A nanobody against a DUF1508 domain protein from Amycolatopsis

A methionine on the face of a helix marked the site, with a proline one turn away and loops alongside. The target was a DUF1508 domain-containing protein from Amycolatopsis, and the binder was a 118-residue nanobody.

Target sequence: MAAARFQIFRAESDRVLWRFLSANNRSIARSAEDFPDPGACMVSLKELIRVVDTASILTVRTGQGLWRWQLRAGSADLAVSGRQYQRRIRASDAGSAFQDLAGKVQDVADLRAVSFDRTGT

Starting nanobody: QVQLQESGGGLVQPGGSLRLSCAASGSIRSFPFVGWYRQVPGKERELVATIMSDGDTFFADSARGRFTISRGNAKNTVYLQMNNLKPEDTAVYYCWSFYFKKGGDETWGQGTQVTVSS

Structure prediction before any mutation:
């Protein structure tokens, strides 16, 4: 059975991000920042996993009139939603669902590295 | 508790090669992410190369094309092959990994000195 999981991937210009995928490979969340290398990304992901259960979910209205959620620990945004939502409550609920799913990740063996720049652009 | 042990450092002439090893022991079941870092005294550690559990690799610009990283036959070992070494590669080289278990921590090796000098 496929499970929700983190992936580290390369974006354009060799920047690195993490994303959190659903069991059917839909993007639930991604890192709020990009990183110069996989090491920096892994450090940020470790911090995310350490705090995800207790971090705050904030909802933000986009310039397109939609909603997204952000996960914030202290003053740092660590994660953002992988999609936007028509209503604020849907974004809020999705953020809480991310916390529940990500809080169940127990092992780095669930990580993968995938380069989008090598496969699509 | 996971422990990392580096080996393979030494003195080498410019243009030479060295192979560094990082071996893990303890309660690790796999070696899912390994980074090699290096540090020159007075400077911050810098990433040299990484290898993920699926074999994907990354190299810093300073290492790309000269270094390769691989996993050994034993699942607890990673190698850094350094070719065409230059004086600016002189540093202490560390391997690094960590677990994503709740309460887990990052693990560093003790470091191995690489000196490139004529």
């Amino acid at each position: 059975m496929a499970a929700a999981r983190f992936q580290i991937f390369r974006a354009e210009s060799d920047r690195v991000l993490w994303r959190f995928l659903s069991a059917n490979n839909r993007s639930i969340a991604r890192s709020a920042e990009d990183f110069p290398d996989p090491g920096a990304c892994m450090v940020s992901l470790k911090e995310l996993i350490r705090v995800v259960d207790t971090a705050s979910i904030l909802t933000v209205r986009t310039g397109q009139g939609l909603w997204r959620w952000q996960l914030r620990a202290g003053s740092a945004d660590l994660a953002v939603s992988g999609r936007q939502y028509q209503r604020r409550i849907r974004a809020s609920d999705a953020g809480s669902a991310f916390q529940d799913l990500a809080g169940k990740v127990q092992d780095v063996a669930d990580l993968r590295a995938v380069s989008f720049d090598r496969t699509g652009t | 508790q996971v422990q990392l042990q580096e080996s393979g450092g030494g003195l080498v002439q410019p243009g030479g090669s060295l192979r560094l090893s990082c071996a893990a022991s303890g309660s690790i079941r796999s070696f899912p992410f390994v980074g090699w870092y290096r540090q020159v005294p007075g400077k911050e550690r810098e990433l040299v190369a990484t290898i993920m559990s699926d074999g994907d690799t990354f190299f810093a610009d300073s290492a790309r094309g000269r270094f390769t990283i691989s996993r050994g036959n034993a699942k607890n070992t990673v190698y850094l092959q350094m070719n065409n070494l230059k004086p600016e590669d002189t540093a202490v080289y560390y391997c690094w990994s960590f677990y994503f278990k709740k309460g887990g921590d990052e693990t560093w090796g003790q470091g191995t000195q690489v000196t490139v000098s004529s």

All structures and all verdicts on binding came from computation, not experiment. Numbering runs sequentially along each chain, not by an antibody scheme.

In the starting model, the binder's Phe33, Trp96, Phe98 and Phe100 surrounded that methionine, target Met42, while its Phe33 and Phe58 lay against target Pro38. This sequence was the first working design.

1. The mutant carrying M52F and D56N in CDR2 and E106D in CDR3 won by a wide margin on predicted affinity, and became the working design. Phe52 kept the methionine's contacts with target Ile8 and Ala113 and added Pro38 and Phe116, suggesting that the ring filled this hydrophobic patch better. Asn56 hydrogen-bonded to the backbone of target Ala113, and Asp106 formed a salt bridge with target Lys46, where their predecessors had made only glancing contact. The pose also shifted, and no single mutation could be credited.

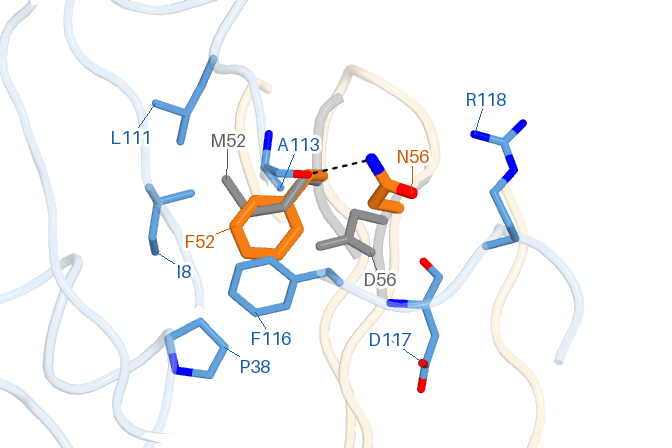
M52F and D56N near target Ile8, Pro38, Ala113 and Phe116, with old side chains gray, new ones orange and target residues blue. These views use one predicted model apiece and draw its polar contacts as dashes; the text counts only contacts that most of the models share.

2. Were the binder to take on F58T in CDR2, the predicted result would be a large loss of binding. Phe58 had spanned target Arg10, Asp37, Pro38 and Phe116, whereas threonine reached only Pro38 and Phe116. The small side chain probably left too much of this surface uncovered.

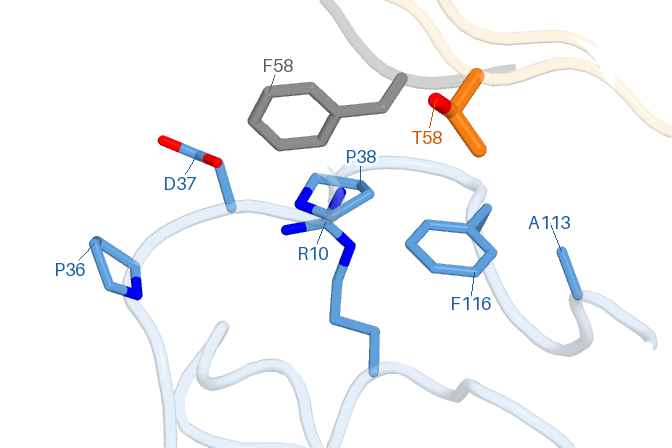
F58T beside target Arg10, Asp37, Pro38 and Phe116.

3. In terms of modelled binding, P32R in CDR1 was a step backward. Proline had rested against target Val108, while arginine only brushed Ala109 and Asp110 and formed no salt bridge. The binder's Asp54 also lost its hydrogen bond to the backbone of target Ala113. The long, charged side chain apparently offered little in return.

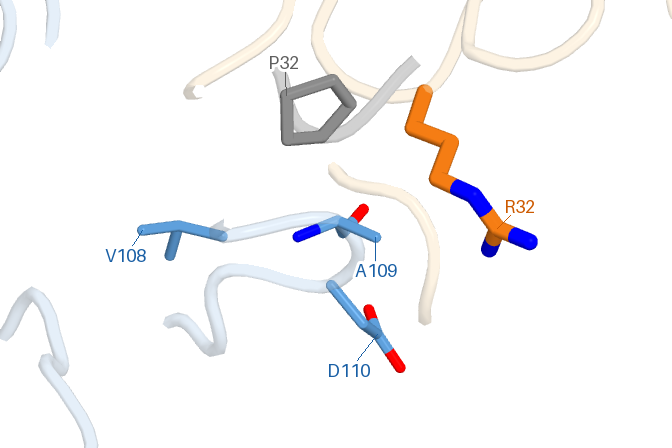
P32R beside target Val108, Ala109 and Asp110.

4. Against the working design, the CDR2 mutant with F52L and S53R lost heavily on predicted affinity. Phe52 had filled the patch around target Ile8, and Ser53 had hydrogen-bonded to the backbone of target Ala109 and Leu111. The mutant could not be placed reliably on the target, so there were no new contacts to explain the result.

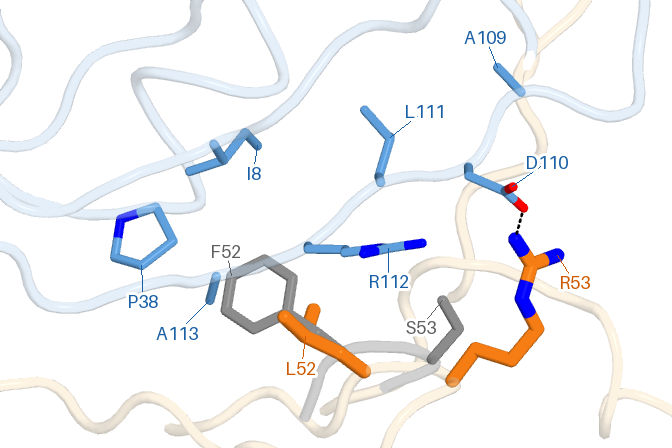
F52L and S53R near target Ile8, Pro38, Ala109 and Leu111.

5. With F33L in CDR1 and F98L in CDR3, the binder was expected to bind less well. Both leucines still touched target Met42, but position 33 lost target Pro38 and position 98 lost target Lys46. The salt bridge from binder Asp106 to that lysine went too. Shrinking both rings at once may have loosened the grip on the helix.

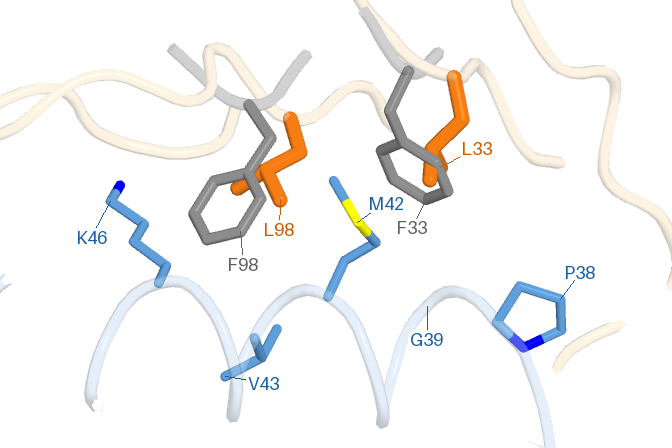
F98L and F33L near target Pro38, Met42 and Lys46.

6. Together, F33I, T50I and F98Y were a setback for computed binding. Ile50 in CDR2 made firmer contact with target Pro38 than threonine had, but Ile33 left that proline and only grazed target Met42 and Leu111. Tyr98 kept target Lys46 and lost Met42. Poorer coverage of the methionine was one plausible cause, although the binder's Trp96 did pick it up.

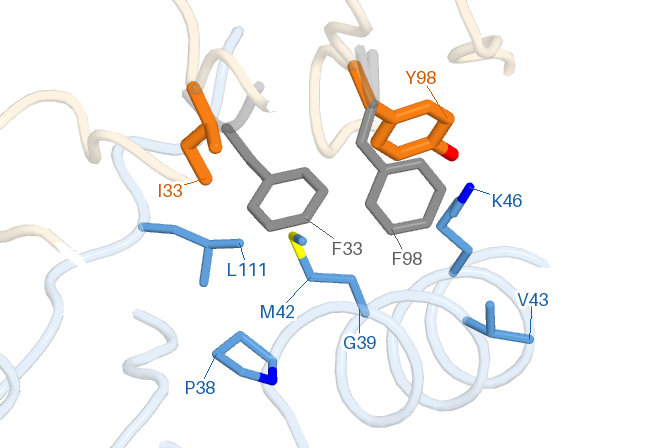
F98Y and F33I near target Pro38, Met42, Lys46 and Leu111.

7. The mutant pairing F33L with F59Y in CDR2 fell behind on predicted affinity. This time Leu33 retained target Pro38 and Met42, and neither residue at binder position 59 made lasting contact. The local contacts thus explained little, though hydrogen bonds from binder Ser53 and Asp54 to the backbone of target Leu111 and Ala113 disappeared.

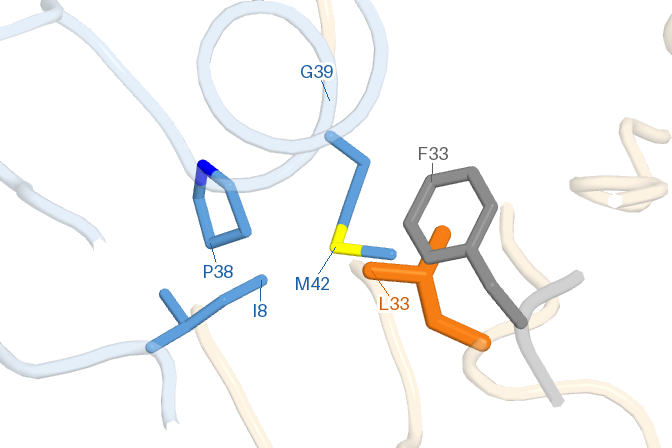
F33L beside target Pro38, Gly39 and Met42.

8. Giving the binder F58W improved its predicted binding, and the mutation was carried forward. Tryptophan kept target Asp37, Pro38 and Phe116 and gave up Arg10. With no new partner to account for the gain, I inferred that the broader indole ring covered the proline and phenylalanine more fully.

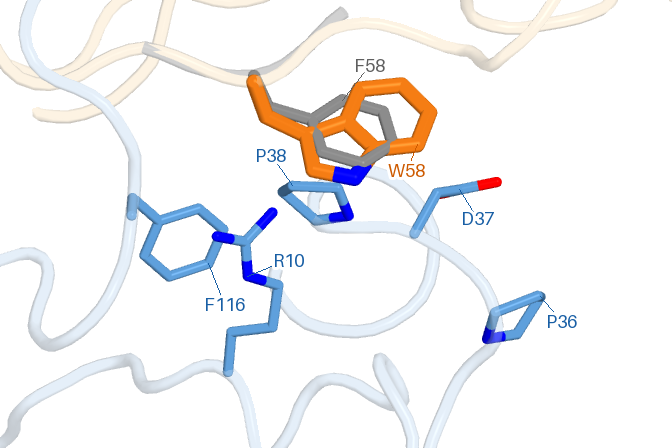
F58W beside target Arg10, Asp37, Pro38 and Phe116.

9. For modelled binding, F100L with K101R in CDR3 was an advance, and both joined the working design. Phe100 had touched target Ile49, Asp107 and Val108. Leucine lay among target Met42, Leu45, Lys46, Ile49 and Val108, and its backbone hydrogen-bonded to that of Val108, suggesting a deeper fit between helix and loop. Lys101 had only skimmed target Gln106, whereas arginine made a salt bridge with Asp107. Either mutation could have supplied the gain.

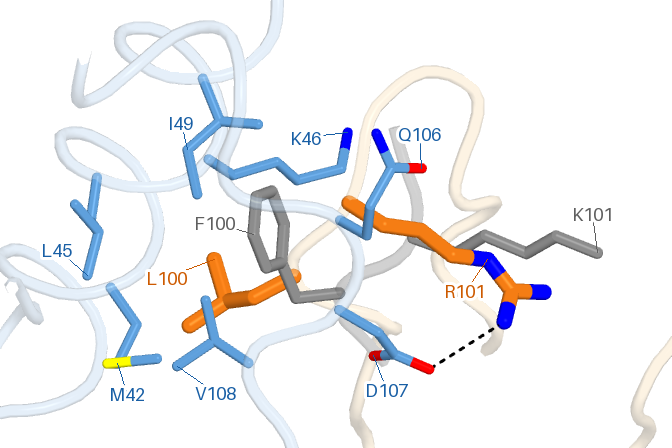
F100L and K101R among target Met42, Leu45, Ile49, Asp107 and Val108.

10. The mutant combining W58I, F98W and G104H trailed the working design badly on predicted affinity. It removed the indole from target Pro38 and Phe116, enlarged the ring beside Met42 and Lys46, and put histidine where a CDR3 glycine had just reached that lysine. No dependable complex emerged, leaving the cause open, although losing the ring at binder position 58 echoed F58T.

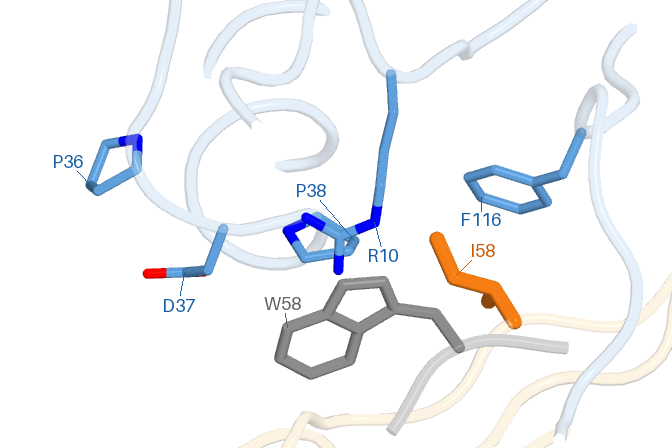
W58I beside target Asp37, Pro38 and Phe116.

11. Were the binder to adopt N56D and G104Y, a large drop in binding would be expected. Asp56 lost asparagine's hydrogen bond to the backbone of target Ala113, perhaps because a carboxylate cannot donate one. Residue 104 gained a hydrogen bond from its backbone to target Lys46, but the pose shifted and binder Ser53 let go of the backbone of target Ala109 and Leu111.

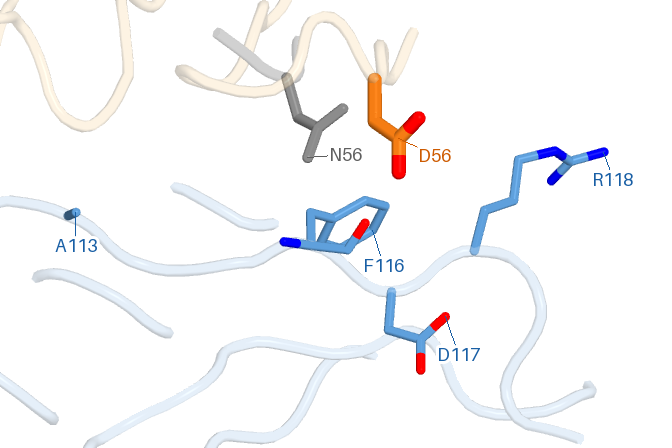
N56D near target Ala113, Phe116 and Asp117.

12. In predicted binding, W58Y was a step down. Tyrosine held target Asp37 and Pro38 but missed Phe116. The pose moved, and backbone contacts from binder Thr57 to target Asp117 and from binder Ser53 to target Ala109 and Leu111 were lost. Aromatic character alone seemed insufficient, and tryptophan's larger face probably helped seat CDR2.

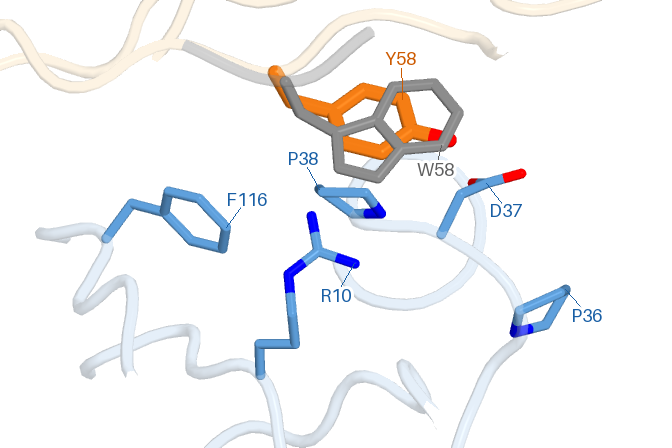
W58Y beside target Asp37, Pro38 and Phe116.

13. The mutant with F33Y, T50S and T57P lost to the working design on computed affinity. Tyr33 added target Pro38 and Gly39 to its Met42 contact and hydrogen-bonded to the Gly39 backbone. Ser50, like threonine, scarcely reached target Pro38. Thr57, however, had bonded to the backbone of target Asp117 through both main chain and side chain. Proline, with neither an amide hydrogen nor a hydroxyl, lost that attachment and was the likeliest cause.

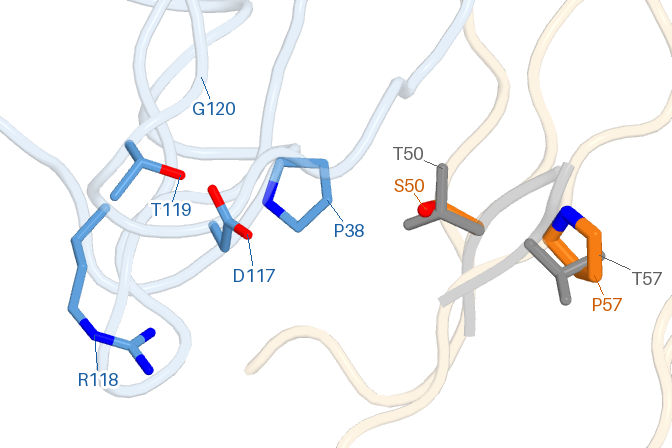
T57P and T50S near target Asp117 and Pro38.

14. Introducing F33T, G55S and R101K weakened predicted binding. Thr33 still touched target Met42, and Ser55 in CDR2 lost only glycine's faint contact with target Arg118. Lys101 kept the positive charge but not the salt bridge to target Asp107. This suggested that arginine's reach and broad guanidinium group mattered, though the mutation was not tested alone.

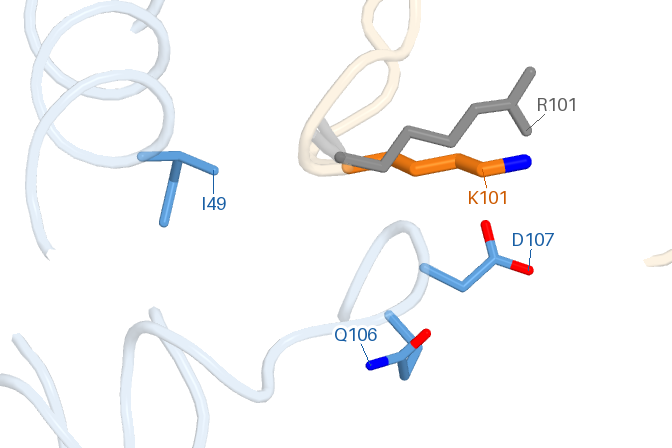
R101K near target Ile49, Gln106 and Asp107.

15. In terms of modelled binding, S53R alone was neither a gain nor a loss, and serine stayed. Arginine kept a hydrogen bond to the backbone of target Ala109 and leaned against that residue, but lost the bond to Leu111. This tolerance pointed to F52L as the main problem in mutant 4, although the background had since changed.

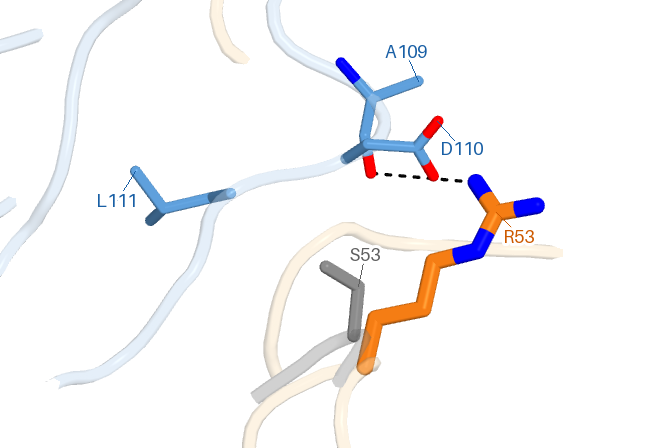
S53R beside target Ala109, Asp110 and Leu111.

16. The mutant bearing R29Y in CDR1 and F52Y came out far behind on predicted affinity. Binder position 29 was peripheral either way, brushing target Ala109 before and Val108 after. Tyr52 kept target Ile8, Ala113 and Phe116 but lost Pro38, and neighboring Ser53 lost its hydrogen bonds to the target backbone. The added hydroxyl was probably a poor fit for this hydrophobic patch.

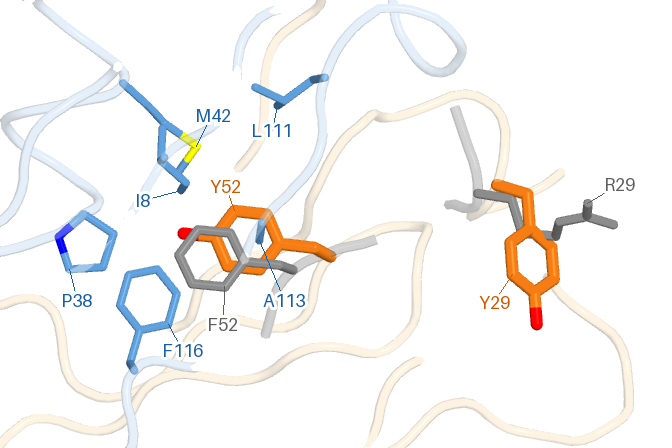
F52Y and R29Y, with target Ile8, Pro38, Ala113 and Phe116.

17. Adding P32N, F98L and G104S strengthened predicted binding, and all were kept. Asn32 gave up proline's contact with target Met42, retained Leu111 and hydrogen-bonded to the Val108 backbone. Ser104 pressed against target Lys46, which glycine had hardly reached. Leu98 preserved both target Met42 and Lys46, unlike in mutant 5, and binder Phe33 regained target Pro38 and Gly39. The gain, which came despite Ser53 losing its hydrogen bonds, belonged to the set as a whole.

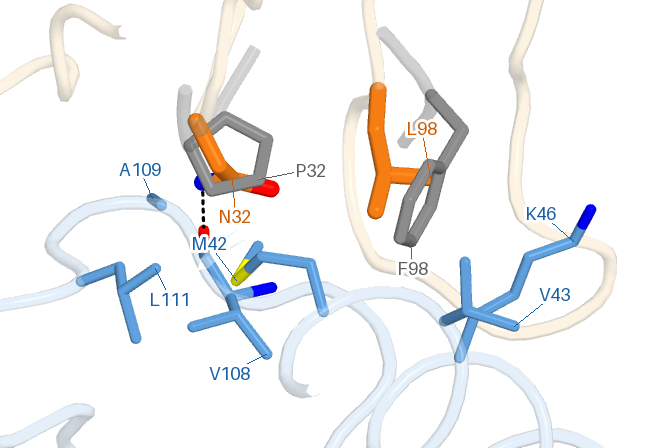
P32N and F98L near target Met42, Lys46, Val108 and Leu111.

18. For computed binding, F33V with W96I was a long step backward. Phe33 had covered target Pro38, Gly39 and Met42, whereas valine only grazed Met42 and Leu111. Trp96 in CDR3 had rested on target Val43, and isoleucine found no stable partner. The shorter, branched side chains probably left the helix face exposed.

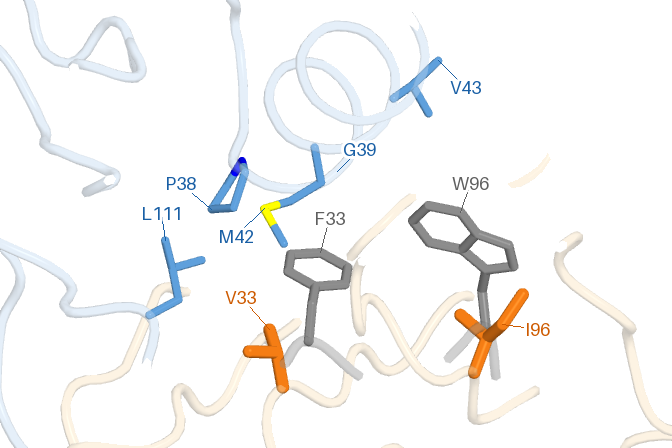
F33V and W96I near target Pro38, Gly39, Met42 and Val43.

Mutant 17 was the best design overall, with a confidently modelled interface and predicted binding far above that of the start. It carried P32N, M52F, D56N, F58W, F98L, F100L, K101R, G104S and E106D.

Final nanobody: QVQLQESGGGLVQPGGSLRLSCAASGSIRSFNFVGWYRQVPGKERELVATIFSDGNTWFADSARGRFTISRGNAKNTVYLQMNNLKPEDTAVYYCWSLYLRKGSDDTWGQGTQVTVSS

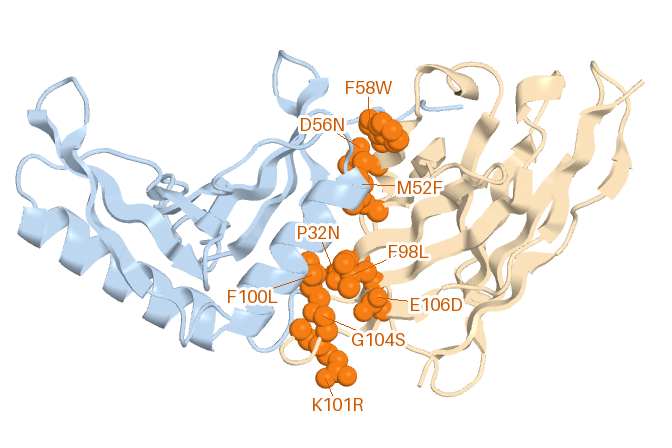
The final complex, with the target pale blue, the binder pale orange and side chains that differ from the start as orange spheres.

The predictions favored a hydrophobic center built on binder Phe52 and Trp58, covering target Ile8, Pro38 and Phe116. Along the target helix from Pro38 to Ile49, they favored rings at binder positions 33 and 96, with leucine at 100 and leucine or phenylalanine at 98. Only position 58 was settled by single mutations, with tryptophan ahead of phenylalanine, tyrosine and threonine.

Around that center, the models favored small polar side chains against the target's loop backbone: binder Asn32 at Val108, Asp54 and Asn56 at Ala113, and Thr57 at Asp117. They also paired binder Arg101 with target Asp107 and binder Asp106 with target Lys46, next to the binder's small Ser104.

The predictions argued against arginine at binder position 32 and, less firmly because other mutations came along, against replacing Phe33 or Trp96, leucine or tyrosine at 52, aspartate at 56, proline at 57, lysine at 101 and bulky residues at 104.